The target is the PTS EIIA type-1 domain of the glucose-specific PTS system EIICBA component from Staphylococcus aureus.

Target sequence: DQVFSEKMMGDGIAIKPSQGEVRAPFNGKIQMIFPTKHAIGLVSDSGLELLIHIGLDTVKLNGEGFTLHVEEGQEVKQGDLLINFDLDYIRNHAKSDITPIIVTQ

Starting minibinder: SRIKRIKILIERDGEPPEIVLLVVTEIDEDNLTVTFEAFVYEGGKIVTVTVEAPAEYNDDGELDPKLKLGDQITININGEPVTAFVLRLIR

This is the structural model for those sequences.
């Protein structure tokens, strides 16, 4: 995990969620939502671009356990709910709930 | 102008995803495809990641890949299919 985190986190962090919610970290706009709903990209009003990738191997869940509350191009404010996910489901059916948050700019 | 680079997110089994910038290496006007490539480390070795995409002429008469932000694509790394997503198209 240390080597993994350093390699992965050159321009980002990883968190372990305590709840099944992804909320906007800033005021901005939804830039993209992966078809499999496990990742969402945002751009802040100041031009910072982030990708929030929920869990590891969660692409294999094919959207199961994820519920979208926003759509691409939607303006959001800090704290707005973006995605609900079933944390227990992810913990039981994916590799990990560790959630990379990556600067993609 | 045309798209010269793409940024993709590569899904890695059991590991965080990897973000890679690929550059255009081939434009095939006969088959209407565009190819992008980059080098990545895989198991301590350098390997080539290749994205070959269908293409169409843009308003400037040049071939652009038929890719959109967020598109899920399948790429090959060491002969194995790997899931990736388009993050950015760069002119």
């Amino acid at each position: 995990d240390q080597v993994f985190s350093e390699k992965m986190m050159g321009d980002g962090i990883a968190i372990k969620p305590s709840q099944g919610e992804v909320r906007a970290p800033f005021n901005g706009k939804i830039q993209m939502i992966f078809p499999t709903k496990h990742a969402i990209g945002l751009v802040s009003d100041s031009g910072l671009e982030l990708l929030i990738h929920i869990g590891l191997d969660t692409v294999k869940l094919n959207g199961e356990g994820f519920t979208l509350h926003v759509e691409e191009g939607q303006e959001v404010k800090q704290g707005d709910l973006l995605i609900n996910f079933d944390l227990d489901y992810i913990r039981n059916h994916a590799k990990s709930d560790i959630t990379p948050i990556i600067v993609t700019q | 102008s045309r798209i010269k680079r793409i940024k993709i997110l590569i899904e890695r089994d059991g590991e965080p995803p990897e973000i890679v910038l690929l550059v255009v290496t081939e434009i095939d006007e006969d088959n209407l495809t565009v190819t992008f490539e980059a080098f990545v480390y895989e198991g301590g070795k350098i390997v080539t990641v290749t994205v070959e995409a269908p293409a169409e002429y843009n308003d400037d008469g040049e071939l652009d890949p038929k890719l959109k932000l967020g598109d899920q694509i399948t790429i090959n790394i060491n002969g194995e299919p790997v899931t990736a997503f388009v993050l950015r198209l760069i002119r």

Every structure and every effect on binding described here comes from computation, not experiment.

Problem 1. Label p.Pro17Asp, in a binder loop, as a predicted gain, loss or neutral change in binding.

Solution. A predicted loss. Proline rests against target His53, whereas aspartate hydrogen-bonds to it. Contacts appear elsewhere, but binder Lys7 loses its hydrogen bond to the backbone of target Thr104. A polar bond may be poor compensation for proline's rigid, nonpolar ring. The starting design remains the incumbent, the best so far.

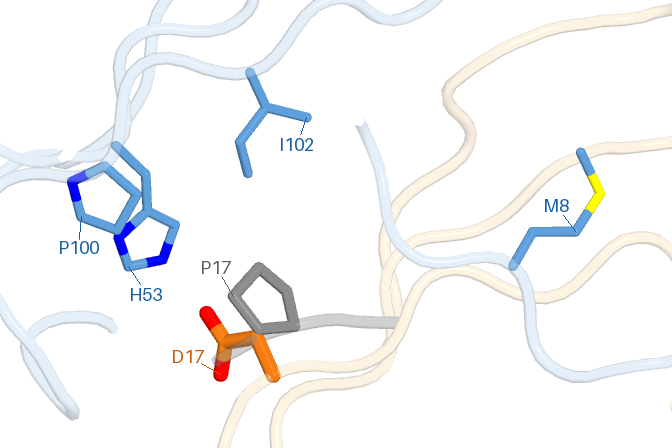
The p.Pro17Asp site, with the old side chain gray, the new one orange, and target Met8, His53, Pro100 and Ile102 blue. Each close-up shows one of several predicted models, with close polar atoms joined by dashes; some don't hold up in repeat predictions, and the text doesn't count them.

Problem 2. Does p.Asp13Gly/p.Phe39Asp render the binder less effective?

Solution. No, it is predicted to be more effective, and becomes the incumbent. Loop residue Asp13 forms a salt bridge with target Lys60 but lies near the like-charged target Asp57. Glycine only grazes Asp57, and binder Gly14 loses its backbone hydrogen bond to that residue. Binder position 39, in strand 3, has no lasting contact either way. Relief of repulsion is plausible, but neither mutation can be credited alone.

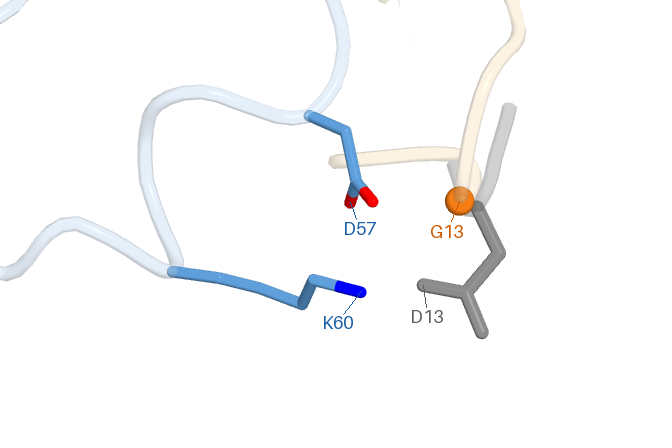
The p.Asp13Gly site with target Asp57 and Lys60.

Problem 3. Could p.Pro17Asn/p.Phe85Met weaken the interaction?

Solution. Yes, a large weakening is predicted. In the incumbent, Pro17 lies against target His53 and Pro100, while Phe85, in strand 7, nestles among target Phe34, Pro35, His38 and Val59. The variant cannot be placed reliably on the target, so its contacts are unknown, and the two mutations' effects cannot be separated.

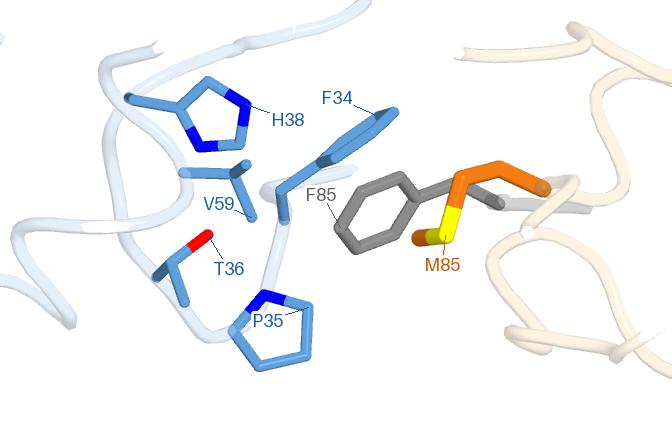
The p.Phe85Met site with target Phe34, Pro35, His38 and Val59.

Problem 4. True or false: p.Phe85Ala would boost affinity.

Solution. False; predicted affinity falls sharply. Alanine still touches target Phe34 but loses Pro35, His38 and Val59, and the binder shifts position. A methyl group is probably too small to cover this patch.

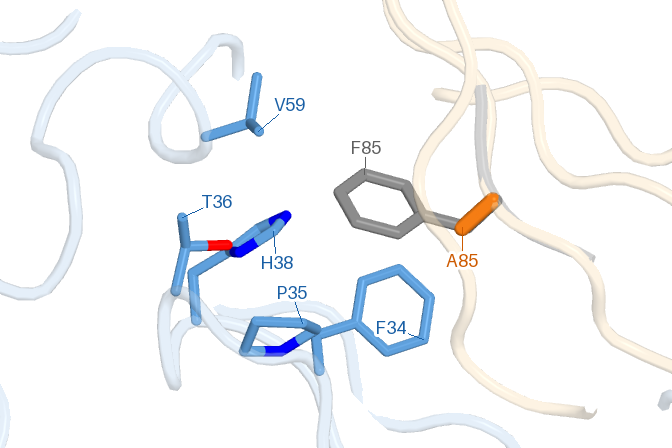
The p.Phe85Ala site with target Phe34, Pro35, His38 and Val59.

Problem 5. Is p.Tyr41Lys, in strand 3, expected to increase affinity?

Solution. Yes, a slight increase is expected, and the mutation joins the incumbent. Neither tyrosine nor lysine keeps in touch with the target, so the contacts do not explain the gain.

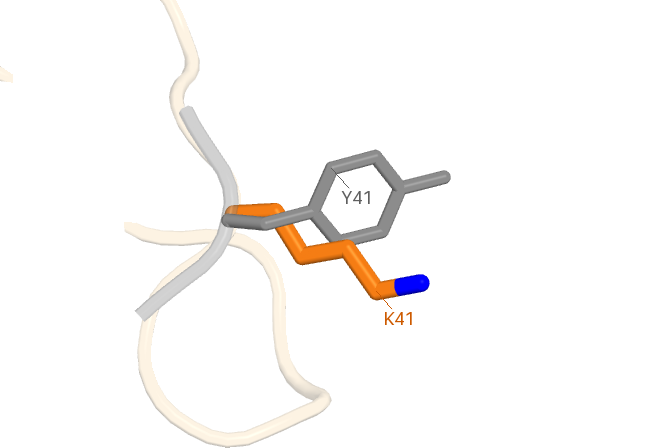
The p.Tyr41Lys site, with no target residue near enough to draw.

Problem 6. Would ordering p.Phe85Ile give me a better binder than the incumbent?

Solution. No, a much worse one is predicted. Of phenylalanine's partners, isoleucine retains only target Phe34. Binder Glu15 also comes up against the like-charged target Asp1. Hydrophobicity alone seems insufficient at position 85, perhaps because a short, branched chain lacks the ring's reach and flat face.

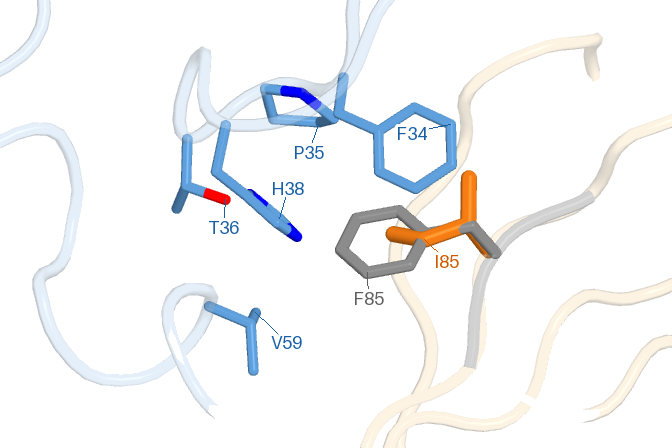
The p.Phe85Ile site with target Phe34, Pro35, His38 and Val59.

Problem 7. Label p.Glu18Ala, in strand 2, as gain, loss or neutral for binding.

Solution. Neutral, as modelled, so the incumbent stays. Neither side chain engages the target consistently, which may explain the tolerance. Binder Pro16 picks up target Lys7 and Met9, and binder Arg88 hydrogen-bonds to target Gln105, without net benefit.

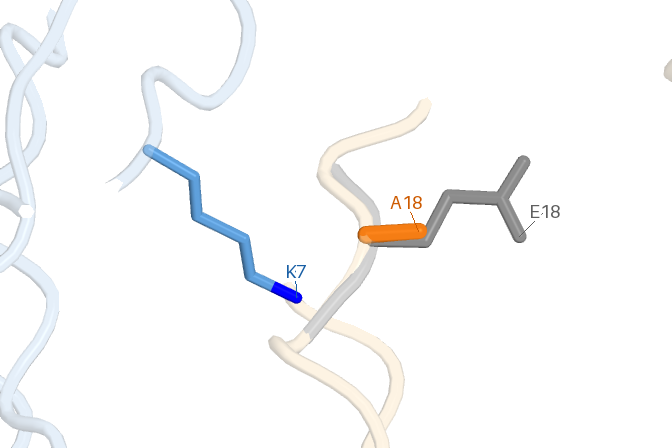
The p.Glu18Ala site with target Lys7.

Problem 8. Does p.Pro17Asp, made on the present incumbent, render it less effective?

Solution. Yes, it is predicted to be less effective. Proline's packing against target His53 disappears, and aspartate merely brushes target Lys7 and Met9. Binder Lys7 again loses its bond to target Thr104. New contacts, including a salt bridge from binder Glu15 to target Lys95, apparently fail to compensate.

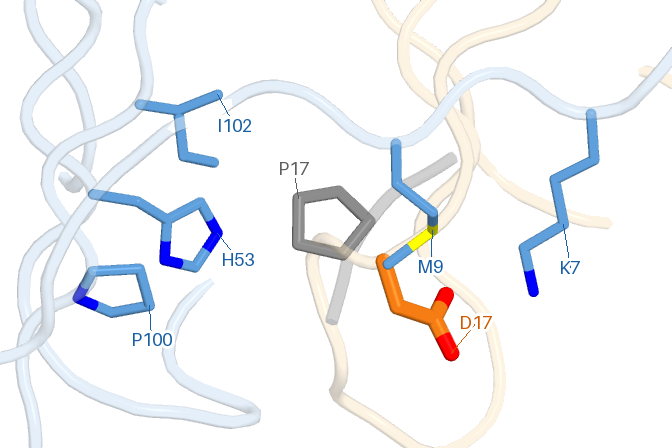
The p.Pro17Asp site with target Lys7, Met9, His53, Pro100 and Ile102.

Problem 9. Could p.Phe85Arg weaken the interaction?

Solution. Yes, the computed weakening is large. No dependable binding arrangement emerges, so arginine's contacts cannot be described. Its flexible, charged chain is presumably a poor match for the largely nonpolar patch that phenylalanine covers.

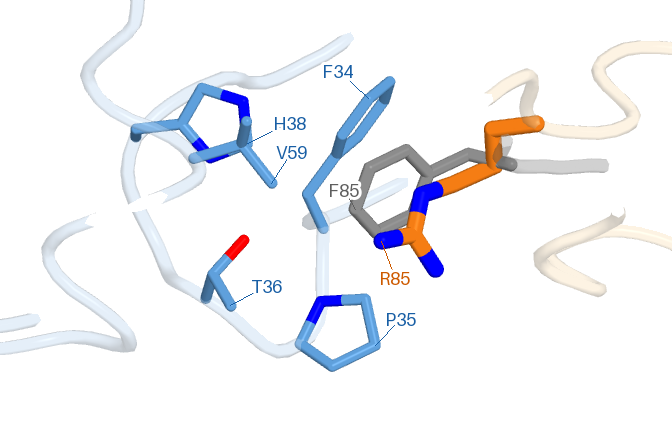
The p.Phe85Arg site with target Phe34, Pro35, His38 and Val59.

Problem 10. True or false: p.Gly70Leu, in strand 6, would boost affinity.

Solution. True; predicted affinity rises, and this variant becomes the incumbent. Glycine scarcely reaches target Met32, Phe34 and Pro35, whereas leucine settles against Met32 and Phe34. Binder Leu9 also gains target Leu51, and binder Pro16 gains target Pro100. The added side chain likely buries nonpolar surface that glycine leaves open.

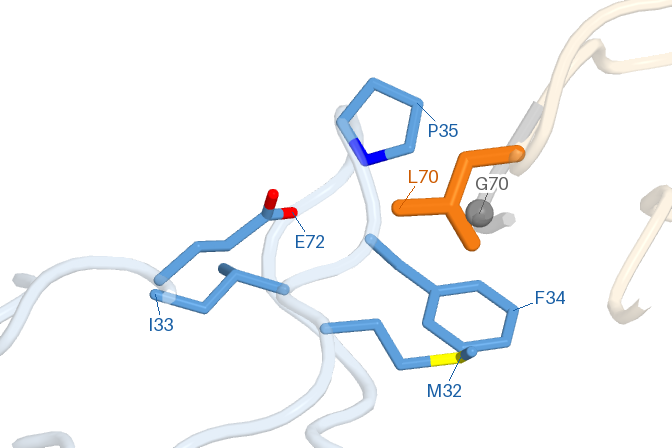
The p.Gly70Leu site with target Met32, Ile33, Phe34, Pro35 and Glu72.

Problem 11. Is p.Ile19Gln, in strand 2, expected to increase affinity?

Solution. No; essentially no change is expected, and the incumbent stands. Isoleucine leans on target Thr104. Glutamine keeps that contact, adds target Ile102 and hydrogen-bonds to the backbone of target Val103. The cost of stripping water from its amide may cancel these additions.

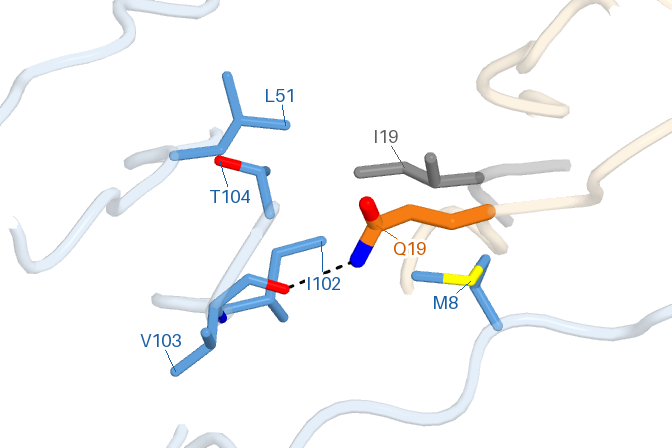
The p.Ile19Gln site with target Ile102, Val103 and Thr104.

Problem 12. Would ordering p.Phe85Lys give me a better binder than I have now?

Solution. No, the prediction is a far worse binder. Lysine holds on to target Phe34 but not Pro35, His38 or Val59. Packing is also lost elsewhere, including that of binder Leu70 against target Met32. Length without a broad ring appears inadequate.

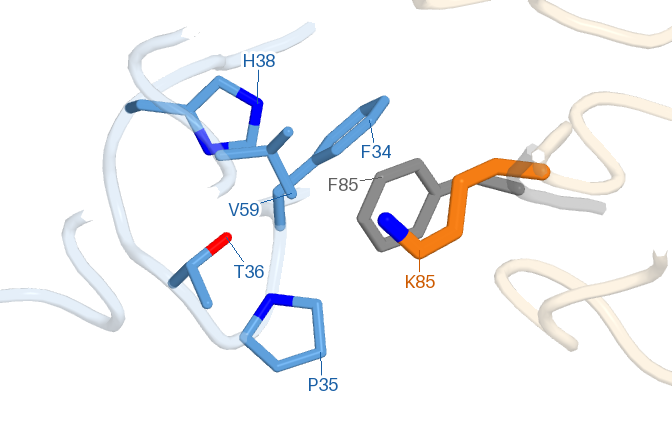
The p.Phe85Lys site with target Phe34, Pro35, His38 and Val59.

Problem 13. Label p.Leu9Tyr, in strand 1, as gain, loss or neutral for binding.

Solution. A large predicted loss. Tyrosine keeps leucine's contacts with target Phe34 and Leu51 and adds His53. However, binder Glu11 stops packing against that histidine, binder Pro17 loses target Pro100, and binder Arg12 nears the like-charged target Lys7, although that lysine also gains salt bridges. The bulkier ring may crowd its neighbours.

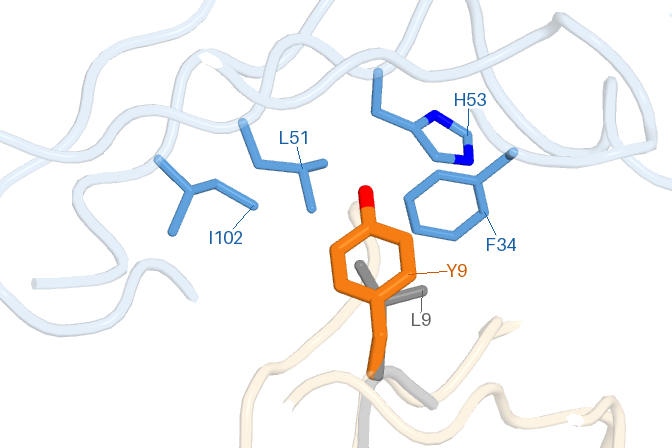
The p.Leu9Tyr site with target Phe34, Leu51, His53 and Ile102.

Problem 14. Does the loop mutation p.Glu11Leu render the binder less effective?

Solution. Yes, far less effective, by prediction. Glutamate hydrogen-bonds to target His38 and His53 and lies against His53 and Val59. With leucine, the binder's placement becomes uncertain. A hydrocarbon side chain cannot make those hydrogen bonds, which suggests that they help anchor the interface.

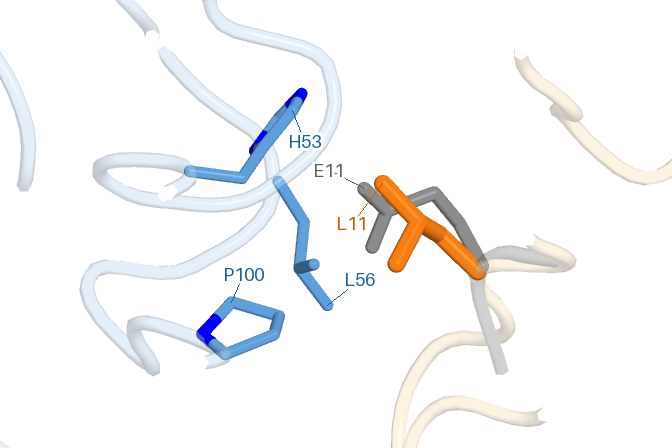
The p.Glu11Leu site, with the old binder laid onto the new pose, beside target His53, Leu56 and Pro100.

Problem 15. Could p.Pro16Ile/p.Pro17Asp weaken the interaction?

Solution. Yes, severe weakening is expected. The incumbent's Pro16 covers target Met9 and Pro100, and its Pro17 covers target His53, Pro100 and Ile102. The variant yields no trustworthy complex. Removing both prolines may loosen the loop, but this trial does not isolate either mutation.

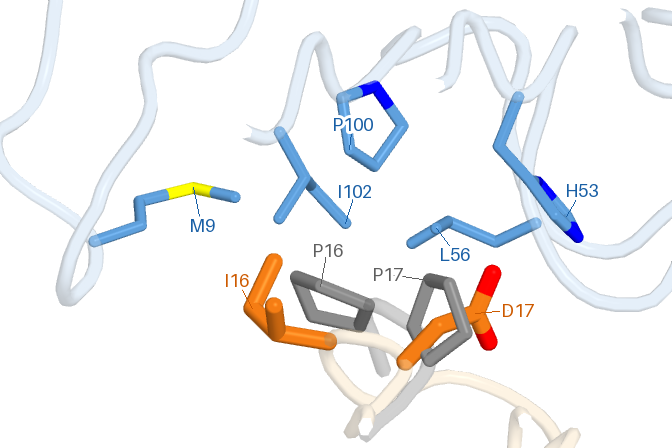
The p.Pro16Ile/p.Pro17Asp sites with target Met9, His53, Leu56, Pro100 and Ile102.

Problem 16. True or false: p.Pro17Asn alone would boost affinity.

Solution. False; computed affinity drops steeply. Asparagine touches and hydrogen-bonds to target His53 but gives up proline's contacts with target Pro100 and Ile102. Binder Pro16 also loses Pro100. Since neutral asparagine suffers as well as aspartate, the likely cause is the missing proline ring rather than charge alone.

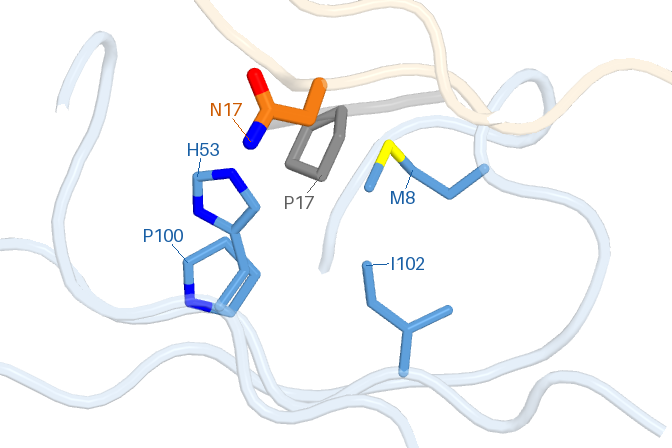
The p.Pro17Asn site with target Met8, His53, Pro100 and Ile102.

The best design overall comes from trial 10. It carries p.Asp13Gly/p.Phe39Asp/p.Tyr41Lys/p.Gly70Leu, has a confidently modelled interface and is predicted to bind far better than the start.

Final sequence: SRIKRIKILIERGGEPPEIVLLVVTEIDEDNLTVTFEADVKEGGKIVTVTVEAPAEYNDDGELDPKLKLLDQITININGEPVTAFVLRLIR

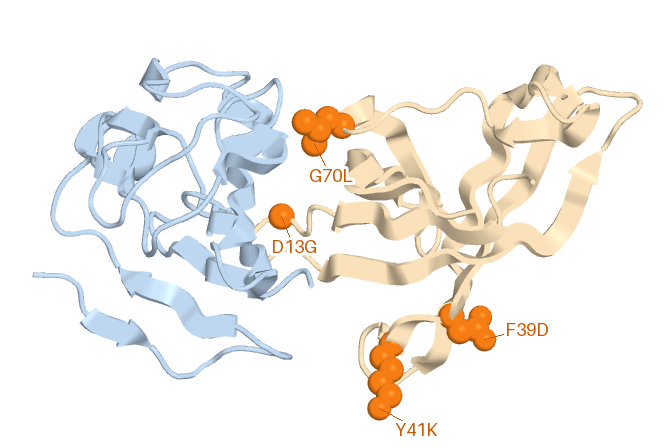
The whole final complex, with the target pale blue, the binder pale orange and side chains that differ from the start as orange spheres.

The predictions favor a binder that surrounds target Phe34 with well-fitted nonpolar side chains: phenylalanine at 85, which also spans target Pro35, His38 and Val59, and leucines at 9 and 70. They favor glutamate at binder position 11, bonded to target His38 and His53, and proline at 17, against target His53, Pro100 and Ile102. Binder Pro16 and Leu87 add packing, binder Lys7 bonds to the backbone of target Thr104, and binder Arg88 pairs with target Glu49, though none is tested alone. Binder position 18 tolerates alanine, and 19 tolerates glutamine.

The predictions disfavor small, branched or positively charged replacements for binder Phe85, tyrosine at 9, leucine at 11, and aspartate or asparagine at 17. Keeping acidic side chains away from target Asp57 may also help, although that rests on a paired mutation.